Client: The target is a bacterial 2-hydroxychromene-2-carboxylate isomerase.

Target sequence: MNIATWYFDFVSPFAYLQNLRLEEFSSHIKIDRKPLLFAGLLKHWDSKGPAELPPKRLFTYRHVQWMADRLDIPLRFPDSHPFNPIPLLRLCIAAGCSNKAVDSIFKCIWEEGLVFDDPDHWNTFCNAVGLSVFEANELISKPEIKSELITNGENAIKRAVFGVPTLIVDGQLFWGYDSTSLVLDYLTNSGLFNSPAMKRLETLPDKE

Starting minibinder sequence: SRDKLAELIQRMIDAGTEDEFRAIFQELIDYAKENVGYDTANDDDLSKLLDVMEASLEIFVYGGEENAETLADTLVN

The two are predicted to dock like this:
């Protein structure tokens, strides 16, 4: 069974939604969930996230809330967005990036609306991944945990990842929650991109 | 020394490529070792340097209250 890489940052509500659907791929691929810092992708590609473009920000928030509501998925925006995700990304790594740890942290943020900067909320995050506050603080202070977060971002950039969430399977890059059905179709028809219409796209000239 | 650290951190924030970012981070490490007494074999020292690296990525996107000056302050105690 092929191993796919799923790059995410907890700052993304679209990553929260796609995480809930990753099991739909499990009959075809094993998914390795790799946290990275979305800000690092934005810096490398000299781009802005949707929350950093004022007229795009509100639309994006409404859109993802509407998607969750239509899908009957609980979603409560944290009181602050974007928030600093670094301690939570490190916590995820410290907990081994298990499916359960990733699911639990996403739920605390996007279902319950918690942000880590309240000490009571930090205790909740730590317990959700099976760590005491003391254990979590010890682990996330270690340079190897901090370095792994950095390395995941470096590797994602080398693989041309430009946003989160992104799934890479067979070297094919699938960006965004909106690509979920495209992934499902690709997994059942690996020749999906070989049609003449698809092949033509590989060599489209751009305007300067 | 604090002013030089802030200058290097600002160059990290402003770097346009991963290779540039990493090269400037190495300059920051070297300067901290030579002028602030850092030792990258010491986990606490390395951990502080990595905090600055990761925070520099965040500042580009979010801004906020952190900047090159406040990060330099965290390195000089």
């Amino acid at each position: 069974m092929n191993i796919a890489t799923w790059y995410f940052d907890f700052v993304s509500p679209f990553a929260y939604l796609q995480n809930l659907r990753l099991e739909e791929f499990s009959s075809h691929i094993k998914i390795d969930r790799k946290p990275l810092l979305f800000a690092g992708l934005l810096k490398h590609w000299d781009s802005k996230g949707p929350a950093e473009l004022p007229p795009k920000r509100l639309f994006t928030y409404r859109h993802v809330q509407w998607m969750a509501d239509r899908l009957d998925i609980p979603l409560r925006f944290p009181d602050s967005h974007p928030f600093n995700p670094i301690p939570l990304l490190r916590l995820c790594i410290a907990a081994g990036c298990s499916n359960k740890a990733v699911d639990s942290i996403f739920k605390c943020i996007w279902e319950e609306g918690l942000v880590f900067d309240d000490p009571d909320h930090w205790n909740t995050f730590c317990n959700a991944v099976g760590l005491s506050v003391f254990e979590a603080n010890e682990l996330i202070s270690k340079p190897e945990i901090k370095s792994e977060l950095i390395t995941n971002g470096e590797n994602a950039i080398k693989r041309a990842v430009f946003g989160v969430p992104t799934l890479i399977v067979d070297g094919q890059l699938f960006w965004g929650y909106d690509s979920t059905s495209l992934v499902l179709d690709y997994l059942t028809n690996s020749g999906l991109f070989n049609s003449p219409a698809m092949k033509r796209l590989e060599t489209l000239p751009d305007k300067e | 020394s604090r002013d030089k650290l802030a200058e290097l951190i600002q160059r990290m924030i402003d770097a346009g490529t991963e290779d540039e970012f990493r090269a400037i981070f190495q300059e920051l490490i070297d300067y901290a070792k030579e002028n602030v007494g850092y030792d990258t074999a010491n986990d606490d020292d390395l951990s502080k340097l990595l905090d600055v690296m990761e925070a520099s990525l965040e500042i580009f996107v979010y801004g906020g209250e952190e900047n090159a000056e406040t990060l330099a302050d965290t390195l000089v105690n």

All structures and binding outcomes here are computed predictions, with no experimental support.

The first trial is F21Q, in the binder's helix 2, where F21 rests against the target's K43. Is predicted binding better afterward, or not?

Consultant: Better, yes. Q21 hydrogen-bonds to K43, and binder E18 gains a backbone hydrogen bond with target H44. An amide probably suits the lysine's charged tip better than an aromatic ring does. This variant becomes the parent, on which further mutations are made.

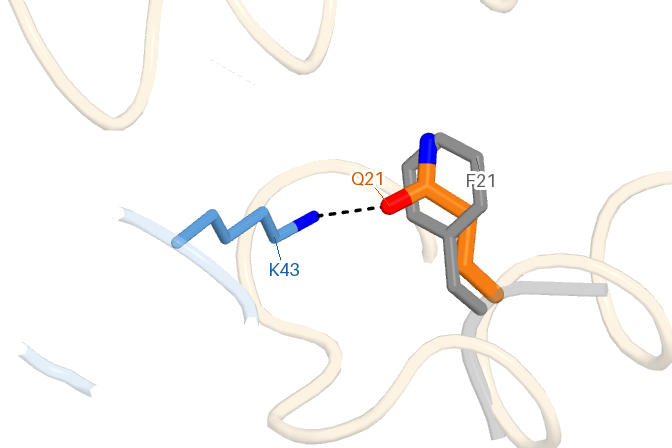
F21Q beside target K43, with the old side chain gray, the new one orange and target residues blue. The close-ups each come from a single predicted structure, whose polar contacts are dashed; the text counts only contacts that most of the models share.

Client: L50, in helix 3, lies against the target's P143, K146 and I150. After L50R, is the binder predicted to bind more or less avidly?

Consultant: Far less avidly, it seems, and no reliable bound arrangement emerges. Arginine likely spoils a nonpolar contact while bringing positive charge close to K146. The parent stays.

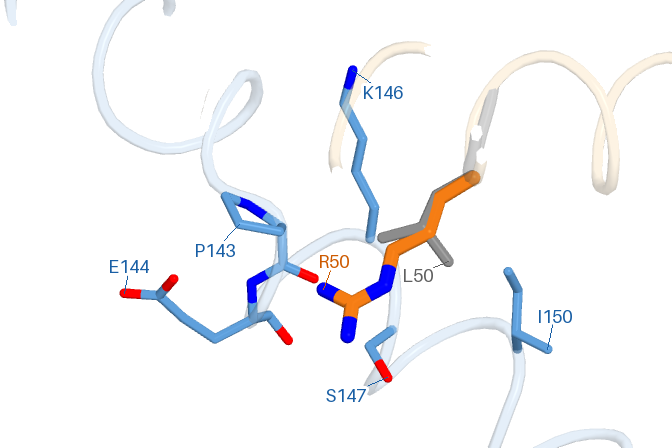
L50R overlaid on the parent's pose, near target P143, K146 and I150.

Client: Q21 hydrogen-bonds to target K43, and L50 touches target P143, K146 and I150. Do Q21Y and L50F together make the binder stick better?

Consultant: No, they make predicted binding much worse, and the binder cannot be placed with confidence. The rings may be too bulky, though neither can be blamed individually. Both are dropped.

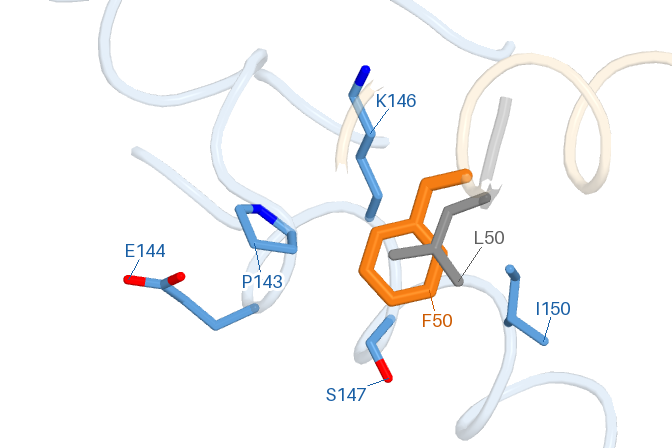
L50F overlaid on the parent's pose, near target P143, K146 and I150.

Client: V61, in helix 3, contacts the target's A39 and L42. How would binding shift with V61W?

Consultant: It would likely weaken sharply, according to the prediction, which yields no trustworthy pose. Tryptophan is probably too large for the space valine occupies. V61 stays.

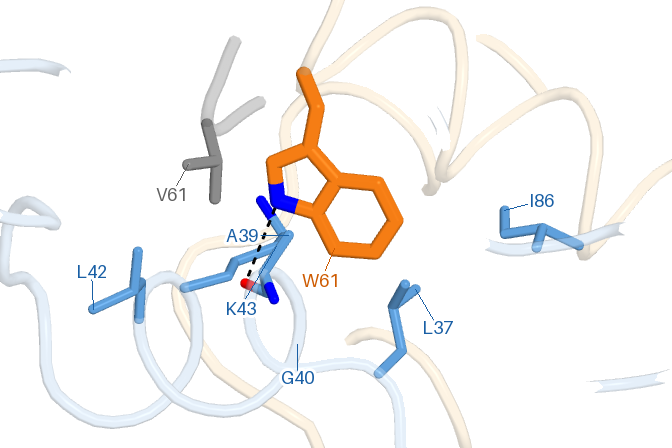
V61W with target A39, L42 and neighboring residues.

Client: Identify the impact on binding strength of V61M, at that same contact with target A39 and L42.

Consultant: Predicted strength falls greatly. Methionine still touches both, but binder Q21 loses its hydrogen bond to target K43, and binder L50 loses target I150. The longer side chain may nudge the whole binder out of position. The parent keeps its compact valine.

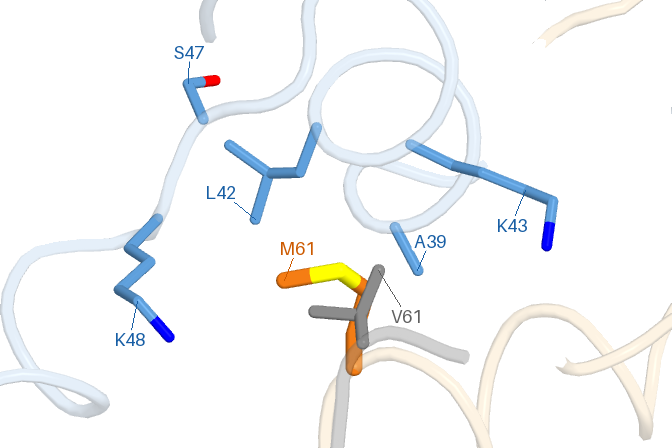
V61M with target A39, L42 and K43.

Client: L46, in helix 3, leans on the target's P143. Is predicted binding better after L46Q, or not?

Consultant: Better, yes. Glutamine keeps the proline contact. Elsewhere, binder E18 trades its backbone hydrogen bond with target H44 for a side-chain one and no longer sits near the like-charged target E154. That may help, but the local contacts don't explain the gain. L46Q joins the parent.

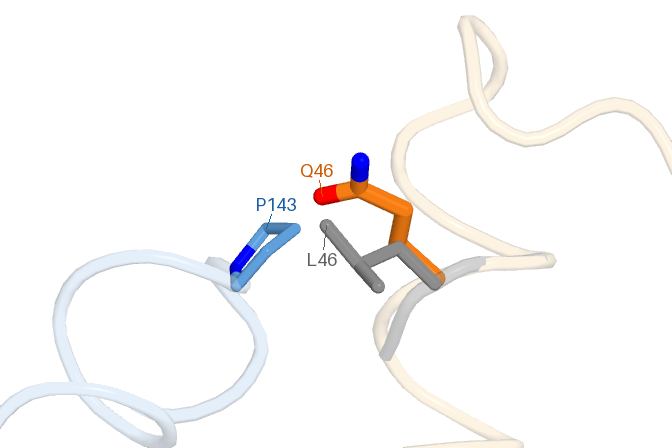
L46Q beside target P143.

Client: R22, in helix 2, forms a salt bridge with the target's E154. After R22A, is modelled binding more or less avid?

Consultant: Less avid, it seems. Alanine makes no lasting contact. Binder A15 also loses its backbone hydrogen bond to target K43, and binder M53 parts from target I150. The charge pair probably steadies the surrounding interface, and R22 is retained.

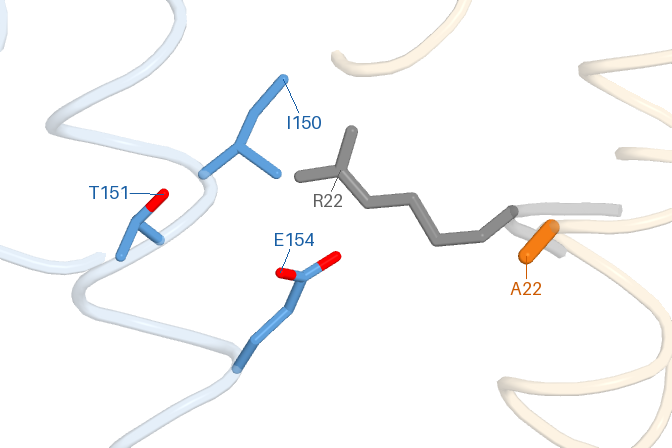
R22A with target I150, T151 and E154.

Client: I13, in helix 1, has a backbone hydrogen bond to target K43. In helix 3, S47 hydrogen-bonds to target K146 and the S141 backbone, while L57 touches target L37, G40 and K43. Do I13W, S47L and L57Y make the binder stick better?

Consultant: No, predicted binding is far worse, with no dependable pose. Leucine cannot make serine's side-chain hydrogen bonds, and the rings may crowd the interface, but these effects can't be separated. None is kept.

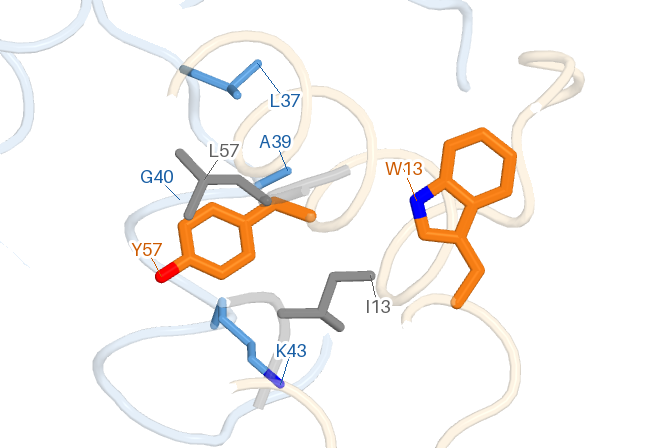
L57Y and I13W with target L37, A39, G40 and K43.

Client: E58, in helix 3, sits against the target's L37. How would binding shift if the binder took on E58N?

Consultant: It is predicted to weaken severely. N58 hydrogen-bonds to target N84 but leaves L37, while binder E18 loses target H44's hydrogen bond and its contact with target I157. The shorter side chain may give up more in packing than its new bond repays. The parent is unchanged.

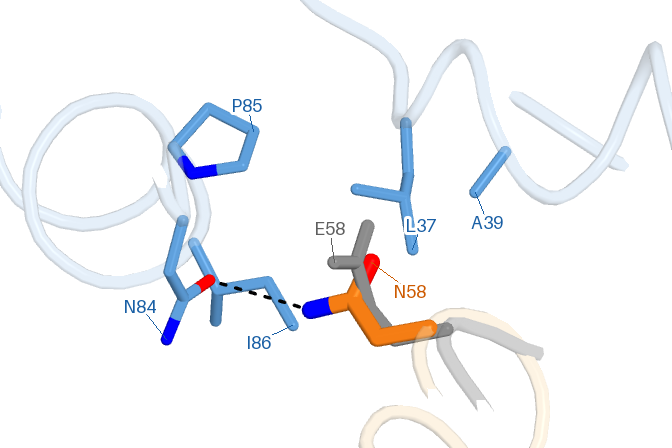
E58N with target L37, N84 and I86.

Client: Nearby, E54 touches the target's L37, I86, L149 and I150 and forms a salt bridge with its R90. E58 still meets L37. Identify the impact of E54D with E58Y.

Consultant: Predicted binding strength increases. D54 keeps the salt bridge, L37 and I86, while releasing L149 and I150. Y58 lies against target N84 and P85, and binder S47 adds a backbone hydrogen bond with target K146. Plausibly, the shorter acid suffices for R90 while the ring covers the neighboring surface. Neither mutation earns the credit alone, and both enter the parent.

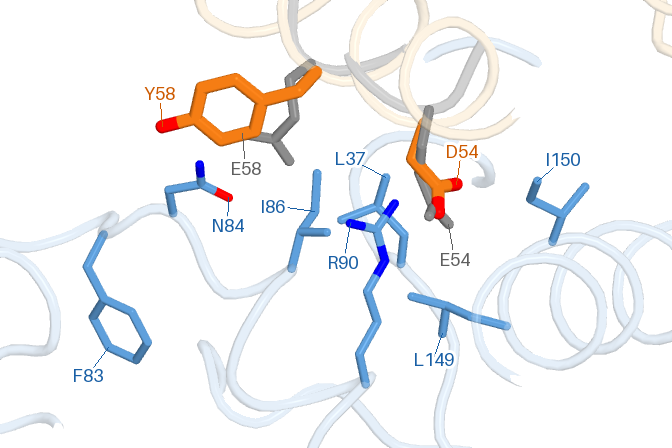
E54D and E58Y with target L37, N84, I86 and R90.

Client: D14, in helix 1, only grazes target K43, and Q46 rests on target P143. Is predicted binding better after D14E and Q46H, or not?

Consultant: Not better; about the same. E14 remains marginal and H46 keeps the proline contact, suggesting that both positions tolerate some variation. The parent stays as it is.

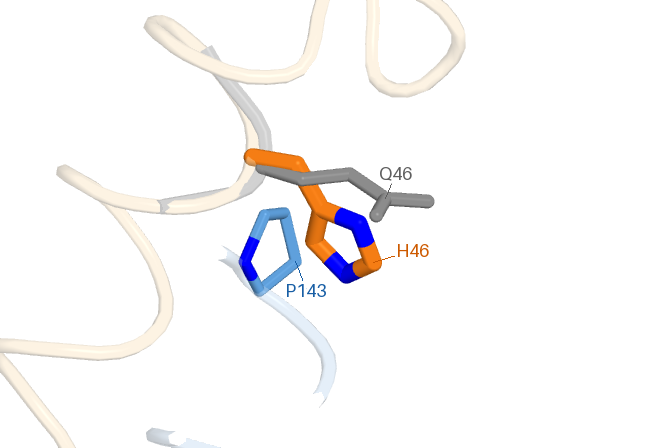
Q46H beside target P143.

Client: A15, in the loop after helix 1, makes a backbone hydrogen bond to target K43. After A15L, should we expect more or less avid binding?

Consultant: Less avid, the prediction suggests. The backbone bond survives, and leucine adds no contact. Binder E18 gains a backbone bond with target H44 but also comes close to target E154 again, so repulsion between the acids may contribute. A15 stays.

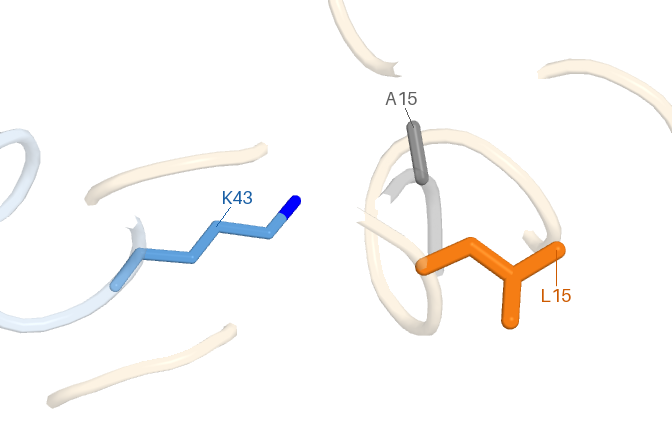
A15L beside target K43.

Client: E18, in helix 2, hydrogen-bonds to target H44 and touches target I157. Q46 meets target P143, and L57 meets target L37 and G40. Do E18I, Q46L and L57A make the binder stick better?

Consultant: Yes, they improve predicted binding. I18 nestles against target E154, I157 and K158, the restored L46 keeps P143, and A57 touches target A39. Binder I13 loses its backbone bond to target K43. Isoleucine can probably approach E154 without repulsion, and alanine may let helix 3 sit more comfortably. This trial doesn't separate their contributions, and all three pass into the parent.

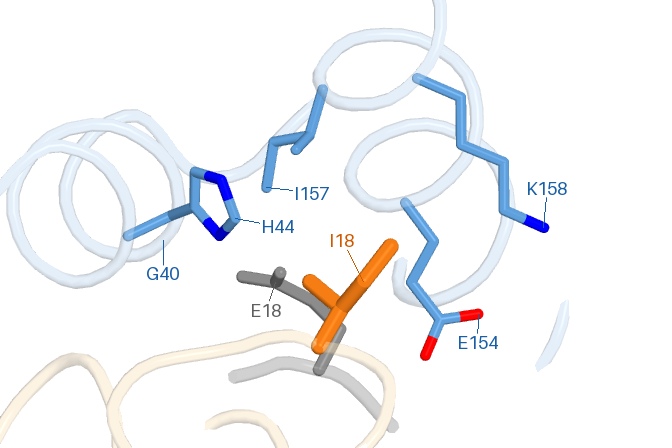
E18I with target H44, E154, I157 and K158.

Client: I13 now just brushes target K43. In helix 3, M53 contacts target I150 and Y58 contacts target N84. How would binding shift with I13W, M53I and Y58L?

Consultant: It would likely weaken, by the prediction. W13 makes a backbone bond to K43, I53 keeps I150, and L58 touches N84 and target I86. Despite added packing elsewhere, binder M12 and A15 lose their backbone bonds to K43, as does binder S47 to target K146. Those losses may outweigh the gains, though no single mutation can be blamed. The parent stands.

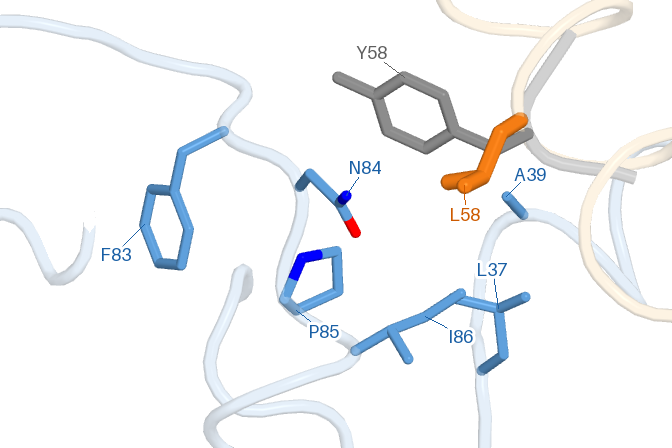
Y58L with target N84, P85 and I86.

Client: A57 sits against target A39. Identify the impact of A57L on binding strength.

Consultant: Computed binding strength decreases. Leucine reaches target L37, G40 and K43 again, but binder S47 loses its packing against target K146, and binder V61 against K43. This isolates position 57: alanine is preferred in this background, probably because it lets its neighbors settle against the target. A57 stays.

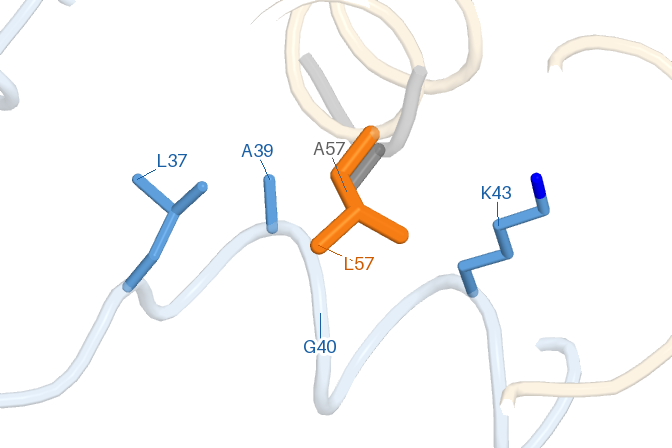
A57L with target L37, A39, G40 and K43.

Client: Which design comes out best overall?

Consultant: The current parent, carrying E18I, F21Q, E54D, L57A and E58Y, with position 46 back at its original leucine. Its predicted binding is far better than the start's, and its interface is modelled with confidence.

Its sequence: SRDKLAELIQRMIDAGTIDEQRAIFQELIDYAKENVGYDTANDDDLSKLLDVMDASAYIFVYGGEENAETLADTLVN

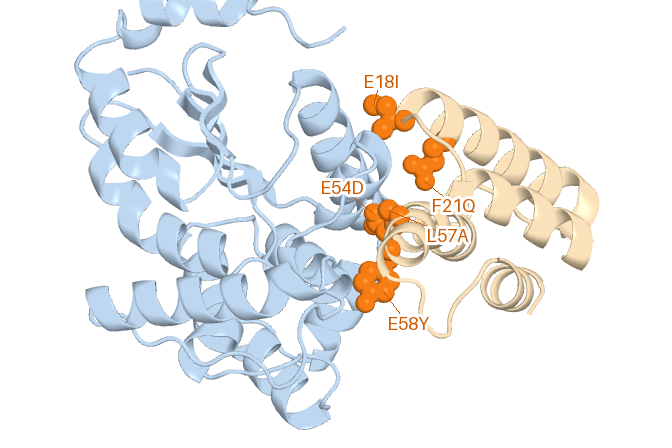
The whole final complex, with the target pale blue, the binder pale orange and side chains that differ from the start as orange spheres.

Client: What does this target want from a binder?

Consultant: The predictions favor an interface carried by helix 3, with carefully sized nonpolar side chains: leucine at 50 against the target's P143, K146 and I150, alanine at 57 against its A39, and valine at 61 against its A39, L42 and K43. Tyrosine at 58, beside target N84, does well when paired with aspartate at 54.

Polar contacts complete the favored arrangement. Binder acids at 51 and 54 pair with target R90, and both D51 and a small serine at 47 engage target K146. On helix 2, arginine at 22 pairs with target E154, and the best design puts an uncharged isoleucine at 18. Backbone bonds from binder M12 and A15 hold target K43. Glutamine is preferred to phenylalanine at 21, although its hydrogen bond is absent from the final model.

The predictions argue against arginine at 50, larger side chains at 15, 57 or 61, asparagine at 58, and removing the salt bridge at 22. A new local contact is not enough to justify a mutation, since several variants gain one, lose others elsewhere and fare worse.